# Shaping a nanobody against a molybdopterin synthase sulfur carrier subunit

The binder covers a largely helical surface of the molybdopterin synthase sulfur carrier subunit from Leptospira wolffii, where a hydrophobic patch lies among polar and charged side chains. All structures and effects here are computed, and none comes from a binding measurement.

Target sequence: MNIELYCFAAMKDYFPARDSLSLEKVETVADLRNHLAVLKPDSSDLLRLCRFAINHTIVADEVKLFDGATVAVLPPSSGG

Starting nanobody: QVQLQESGGGLVQAGGSLRLSCAASGISISTGLLAWYRQTPGKQRERIAIISNTGLTNYVDSVKGRFTISRDDAKNTMYLQMNSLIPEDTAVYYCNLNNILGPGGEDFWGRGTQVTVSS

Backbone model:
């Protein structure tokens, strides 16, 4: 399965702002979160706080990925 | 109730090997991110190995090539094979399970097992 990964804000300290990933055995957003945490273990604390979006819609971790999905990794923003 | 129990620690001579086990109860490890940490007195706990639910692994440089993390989801157990041990590996070793179900997932820790490597 291939996806387009977009990383925002502090996640760009660990991953490129845009990257194409070829994934095997990764089915859900939760699987992707765990996959990224292993690729860059120092990002795992930040990843635990991130929300994920598929095609501009925030999704829960149990949601399945699909080939060609556009996935955004959205760390928490500080707000007022 | 969730429990993680390490075993397999002990005293070993430099150059020797140990295999640590971490058995989980009250939770399945099959969807979890699993890690081994170690801590020496006066220092912060250090993550040394990590394994995803799909089997992808990563290691810190100080153990890479000597230690191997693995998981057996059917036995609800993860392992750390430690080879070519050196005195600097002396520490308390902790297993860690992160059961991520979205932001703020739950961390579970074992109580630790002592590994002592004599020169």
């Amino acid at each position: 399965m291939n996806i387009e990964l977009y990383c925002f804000a502090a996640m760009k300290d660990y991953f490129p702002a845009r990257d194409s990933l070829s994934l095997e055995k990764v089915e859900t957003v939760a699987d992707l979160r765990n996959h990224l945490a292993v690729l860059k273990p120092d990002s795992s604390d930040l990843l635990r706080l991130c929300r994920f979006a598929i095609n501009h819609t925030i999704v829960a971790d149990e949601v399945k990925l699909f080939d060609g999905a556009t996935v955004a990794v959205l760390p928490p923003s500080s707000g007022g | 109730q969730v429990q993680l129990q390490e075993s397999g620690g002990g005293l070993v001579q430099a150059g020797g090997s140990l295999r640590l086990s971490c058995a989980a109860s009250g939770i399945s490890i099959s969807t979890g991110l699993l890690a081994w940490y170690r801590q020496t007195p006066g220092k912060q706990r250090e993550r040394i190995a990590i394994i995803s639910n799909t089997g992808l692994t990563n290691y810190v440089d100080s153990v890479k090539g000597r230690f191997t993390i693995s998981r057996d989801d059917a036995k609800n157990t993860m392992y750390l094979q430690m080879n070519s041990l050196i005195p600097e590996d002396t520490a308390v070793y902790y297993c860690n399970l992160n059961n991520i179900l979205g932001p703020g997932g739950e961390d579970f820790w074992g109580r630790g097992t002592q590994v002592t490597v004599s020169s």

Residues are numbered sequentially along each chain, without an antibody numbering scheme. Each mutant carries replacements in the binder and is compared with the current lead, initially the starting nanobody.

## CDR loops facing the target's Asn34 and Arg48

The first replacement is Gly105 to Gln in CDR3, where the glycine only grazes target Arg48. The binder is predicted to be about as sticky as before, so the current lead stays. Glutamine also just brushes Arg48, apparently adding little.

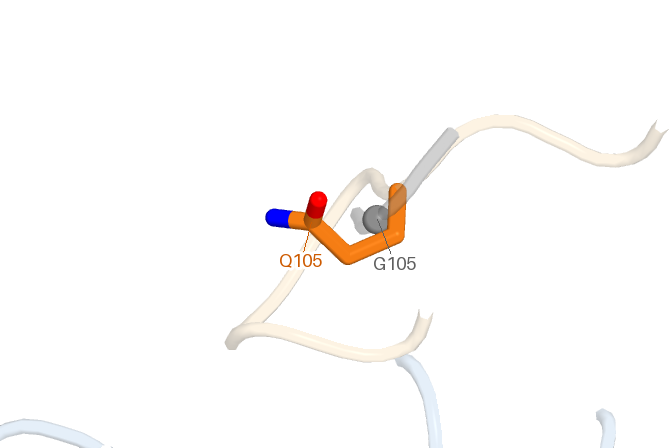
Gly105 to Gln, with no target residue near enough to draw; close-ups show old side chains in gray, new ones in orange and target residues in blue. The close-ups each come from a single predicted structure, whose polar contacts are dashed; a bond that most other predictions lack is treated as absent in the text.

Leu33 to Val changes a CDR1 residue that lightly touches target Asn34, Ala37 and Val38. This mutant is predicted to be a far better binder and becomes the current lead. Valine rests against target Asn34, binder Asn53 gains a hydrogen bond to that same residue, and binder Leu101 meets target Arg33. The shorter side chain probably lets neighbouring loops settle closer.

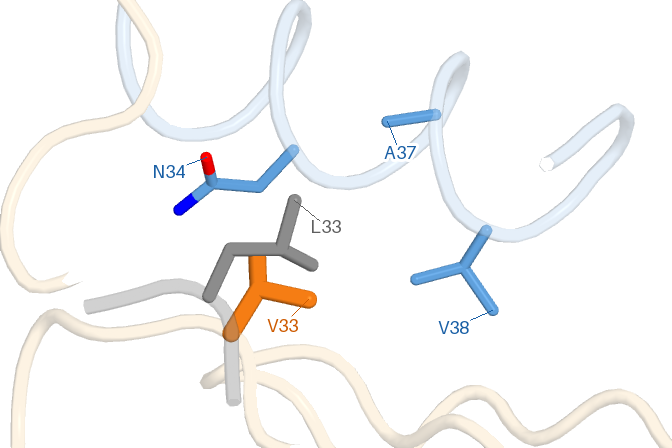
Leu33 to Val with target Asn34, Ala37 and Val38.

Asn53 to Leu alters a CDR2 residue that hydrogen bonds to target Asp31 and Asn34. The result is a large loss in predicted binding, and the mutant is dropped. It cannot be placed reliably on the target, plausibly because leucine is similar in size but has no side-chain hydrogen bonding.

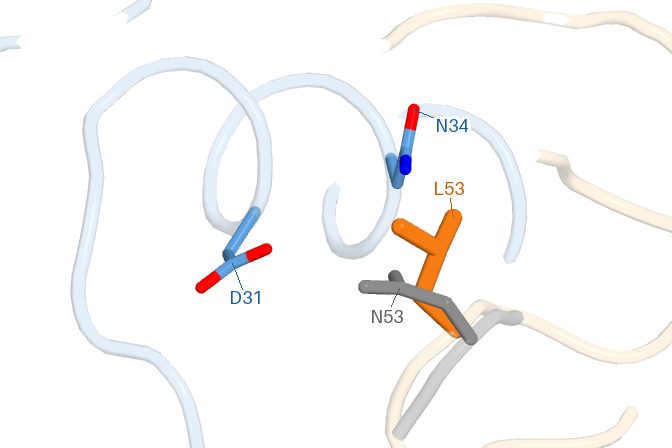
Asn53 to Leu, overlaid on the earlier pose, with target Asp31 and Asn34.

In CDR3, Leu101 to Asn replaces a side chain lying against target Arg33 and Arg48. The mutant is expected to bind less avidly and is set aside. Asparagine hydrogen bonds to target Arg33, Asn34 and the Ala30 backbone, but binder Asn98 loses its bond to target Arg48, and binder Asn58 leaves target Pro41. The new bonds may not repay those losses.

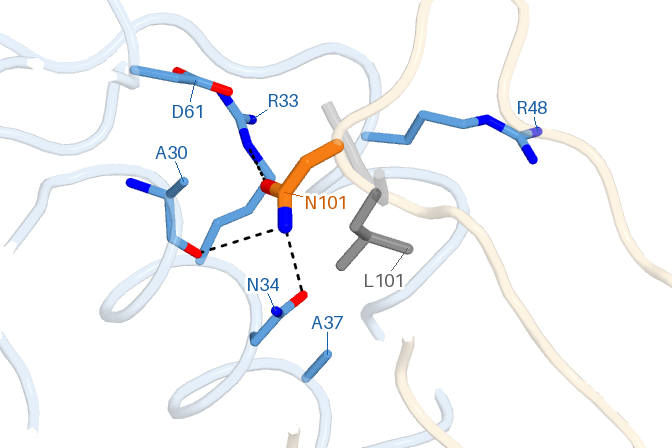
Leu101 to Asn with target residues including Ala30, Arg33, Asn34 and Arg48.

The next mutant combines Gly32 to Leu, Leu101 to Asn and Gly102 to Asp. Gly32 has no lasting target contact, Leu101 lies against the target's Arg33 and Arg48, and Gly102 skims target Arg33, Arg48 and Asp61. The binder is predicted to be stickier, and all three replacements enter the current lead. Asn101 bonds as it did alone, the Asp102 backbone hydrogen bonds to target Arg48, and Leu32 makes no steady contact. Since Asn101 alone was unfavorable, one or both companions seem to matter, though their effects cannot be separated.

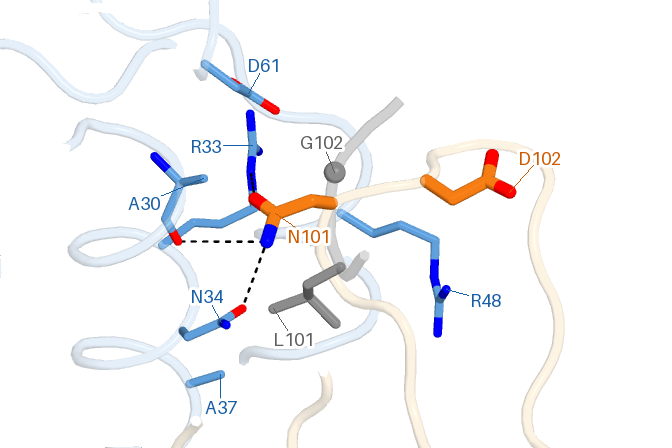
Leu101 to Asn and Gly102 to Asp with target residues including Ala30, Arg33, Asn34 and Arg48.

## CDR2 and its neighbours along the target helix

Ser52 to Asp changes a residue nestled against target Val38. The mutant is predicted to be about as good a binder as the current lead, which is retained. Aspartate still meets Val38, touches target Asn34 and hydrogen bonds to target His35. Binder Asn53 and Thr54 lose some packing, which may cancel the benefit.

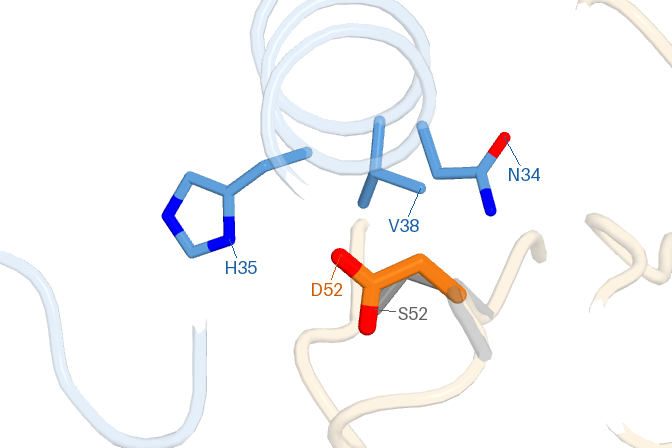
Ser52 to Asp with target Asn34, His35 and Val38.

Ile51 to Phe, Ser52 to Lys and Asn101 to Arg come together. Ile51 grazes target Val38, Ser52 leans on it, and Asn101 bonds to target Ala30, Arg33 and Asn34. Predicted binding suffers a large loss, and the current lead stands. No dependable pose emerges. Added bulk, or positive charge near target Arg33, could be responsible.

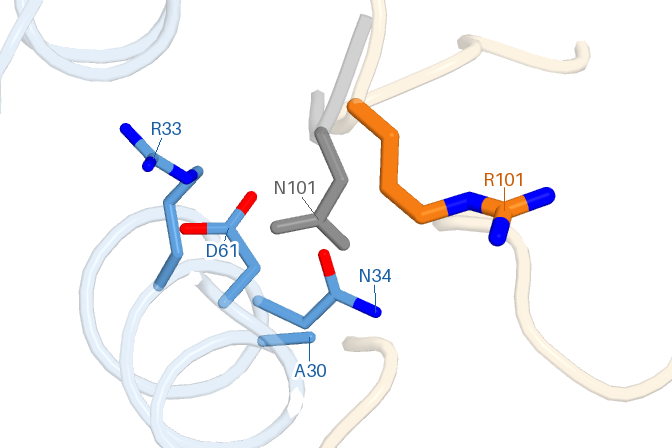
Asn101 to Arg, overlaid on the earlier pose, with target Ala30, Arg33, Asn34 and Asp61.

Ser52 to Thr adds a methyl group to the serine beside target Val38. This mutant is expected to bind far less avidly and is discarded. Its position on the target is uncertain. Because aspartate is tolerated here, the likely problem is threonine's branching right next to the backbone, more than its size.

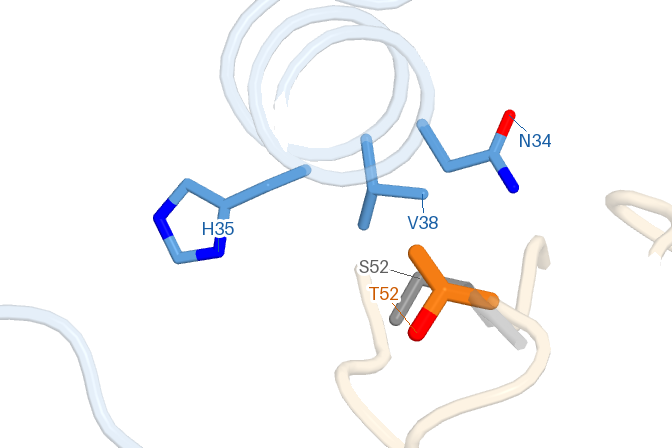
Ser52 to Thr with target Asn34, His35 and Val38.

Asn53 to Thr revisits the residue bonded to target Asp31 and Asn34. The binder is predicted to be much less sticky, so asparagine stays. Threonine touches Asn34 but bonds to neither partner, and the backbone bond from binder Thr31 to target Asn34 disappears. Polarity alone seems insufficient without the amide's reach and geometry.

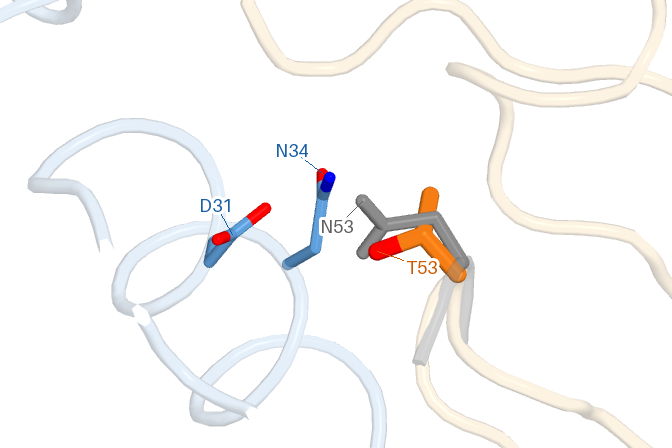
Asn53 to Thr with target Asp31 and Asn34.

Another mutant joins Thr57 to Asp, Asn58 to Leu and Ile100 to Thr. Thr57 brushes target Val38, Asn58 bonds to that residue's backbone, and Ile100 sits against target Arg33, Ala37 and Ser44. It is predicted to be a far worse binder and is not kept. Asp57 has no steady contact, Leu58 trades the hydrogen bond for packing against target Val38 and Leu39, and Thr100 keeps Ala37 while bonding to target Asn34. Binder Asp102 also releases target Arg48. Any of these changes may contribute.

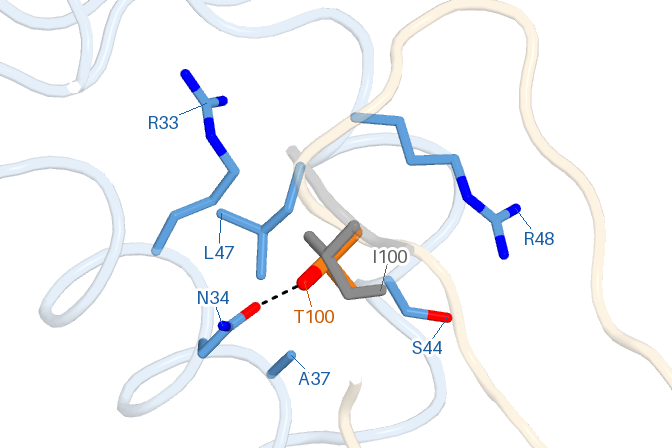
Ile100 to Thr with target residues including Arg33, Asn34, Ala37 and Ser44.

Asn53 to Ser, Thr54 to Ser and Asn98 to Phe are combined next. Asn53 bonds to target Asp31 and Asn34, Thr54 touches target Lys25 and Asp31, and Asn98 bonds to target Arg48. The modelled result is a large loss in binding, leaving the current lead in place. Ser53 holds Asn34 and Ser54 holds Lys25, but neither reaches Asp31. Phe98 merely skims target Ser44 and Arg48, while binder Asn101 and Asp102 lose their bonds to target Asn34 and Arg48, respectively. The thinner polar network probably explains the loss.

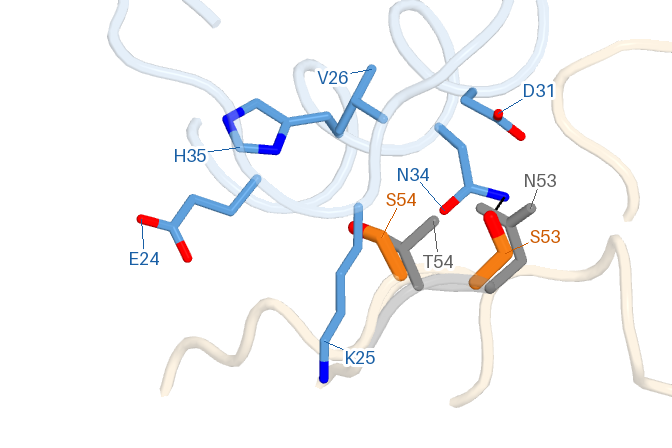
Asn53 to Ser and Thr54 to Ser with target residues including Lys25, Asp31 and Asn34.

## CDR3 and the patch around the target's Val38

Asn101 to Asp puts a charge on the residue bonded to target Ala30, Arg33 and Asn34. The mutant is expected to bind less avidly and is passed over. Aspartate forms a salt bridge with Arg33 but gives up the other bonds and sits near target Asp61. Repulsion and the missing hydrogen bond donor probably outweigh the bridge.

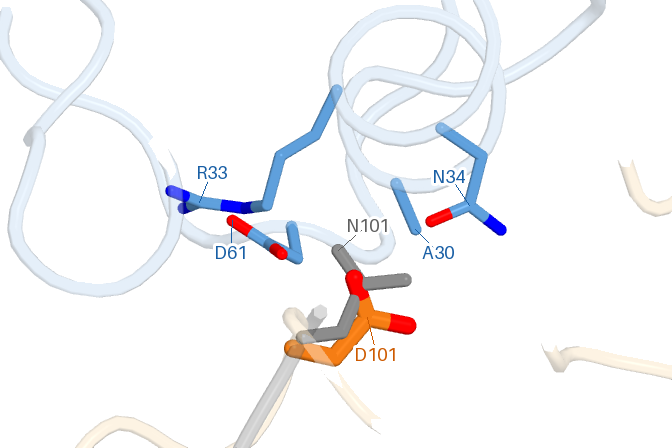
Asn101 to Asp with target Ala30, Arg33, Asn34 and Asp61.

Asn99 to Asp makes the same chemical change at a residue whose backbone bonds to target Arg48. The binder is predicted to be stickier, and this mutant becomes the current lead. The backbone bond persists, and binder Val33, Thr54 and Asn101 gain packing against target Val38, Val26 and Arg33, respectively, while Asn53 and Ile100 lose a little. No new salt bridge explains the gain, though negative charge may suit the target's nearby arginines.

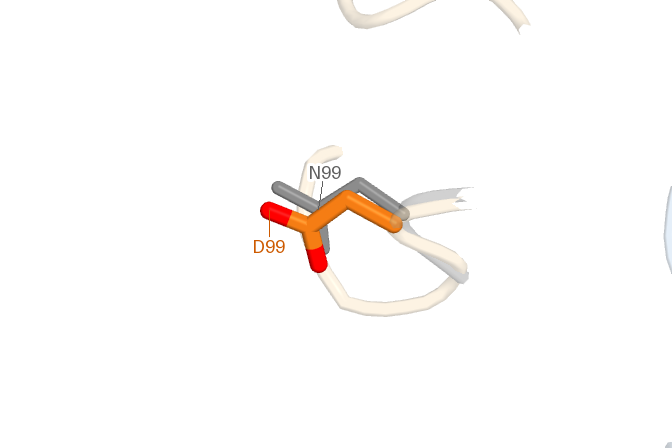
Asn99 to Asp, with no target residue near enough to draw.

Ser52 to Ile, Thr57 to Trp and Ile100 to Asn follow. Ser52 and, lightly, Thr57 touch target Val38, while Ile100 lies against target Arg33 and Ala37. The mutant is predicted to be a far worse binder and is dropped. It finds no reliable pose. Isoleucine at 52 branches as threonine does, making it one suspect among the three.

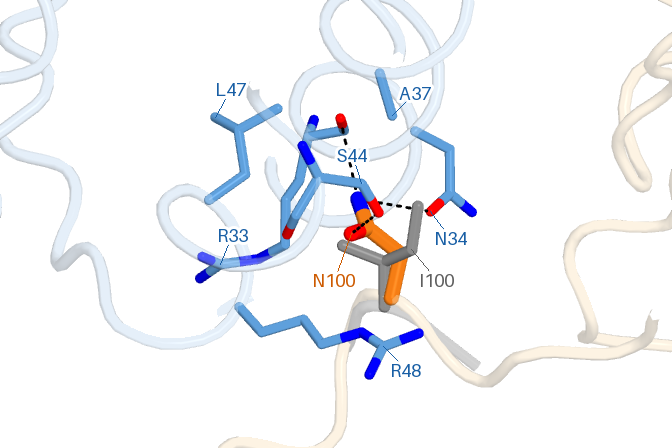
Ile100 to Asn with target residues including Arg33, Asn34 and Ala37.

Ile50 to Thr changes a side chain covering target Val38 and Pro41. Computed binding shows a large loss, so isoleucine remains. The mutant cannot be placed with confidence, probably because a smaller, polar residue covers this hydrophobic patch poorly.

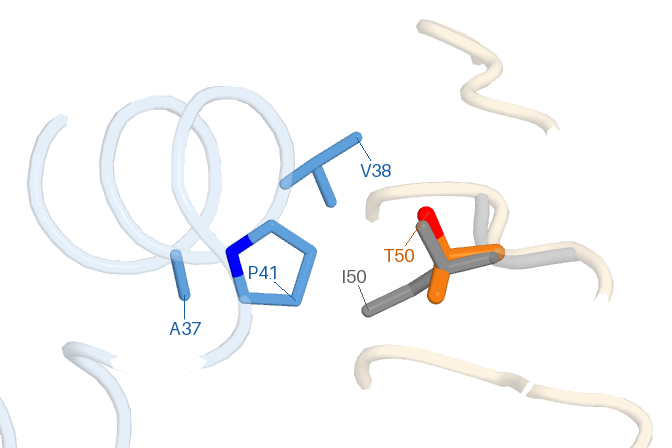
Ile50 to Thr, overlaid on the earlier pose, with target Ala37, Val38 and Pro41.

Ser52 to Tyr, Asn101 to Leu and Asp107 to Glu are made together. Ser52 touches target Val38, Asn101 bonds to target Ala30, Arg33 and Asn34, and Asp107 forms a salt bridge with target Arg48. This mutant is expected to bind far less avidly and is not adopted. No trustworthy pose results. Leucine served at 101 in earlier leads, so crowding by tyrosine is a plausible but unisolated cause.

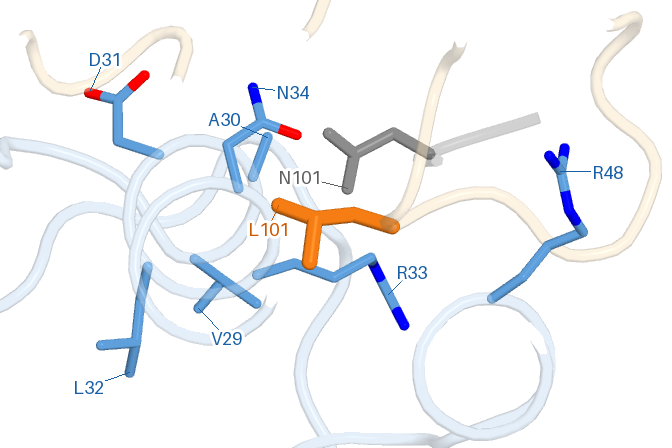
Asn101 to Leu, overlaid on the earlier pose, with target residues including Ala30, Arg33, Asn34 and Arg48.

## The interface as a whole

The best design carries Gly32 to Leu, Leu33 to Val, Asn99 to Asp, Leu101 to Asn and Gly102 to Asp. It is predicted to bind far better than the starting nanobody, with a confidently modelled interface.

Final nanobody: QVQLQESGGGLVQAGGSLRLSCAASGISISTLVLAWYRQTPGKQRERIAIISNTGLTNYVDSVKGRFTISRDDAKNTMYLQMNSLIPEDTAVYYCNLNDINDPGGEDFWGRGTQVTVSS

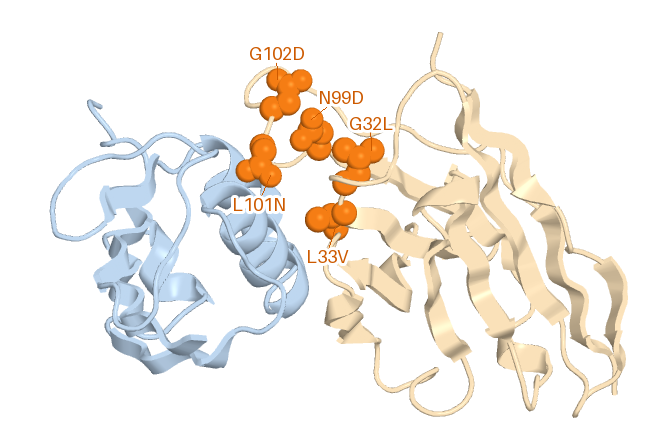
The final complex, with the target pale blue, the binder pale orange and side chains that differ from the start as orange spheres.

The predictions favor hydrophobic cover for the target's Val38, Leu39 and Pro41, supplied by binder Ile50 and Leu56, with compact Val33 alongside. Binder position 52 suits serine or aspartate, and position 53 suits asparagine, which reaches both Asp31 and Asn34 on the target. Binder Ile100 covers target Arg33 and Ala37, while neutral Asn101 is favored in the company of Leu32 and Asp102. Target Arg48 is held by binder Asn98, Asp107 and the backbone of an acidic CDR3, and framework Arg47 pairs with target Asp42.

In the binder, the predictions argue against threonine at 50, branching near the backbone at 52 (and possibly bulk there), losing the amide at 53, and negative charge at 101, close to the target's Asp61.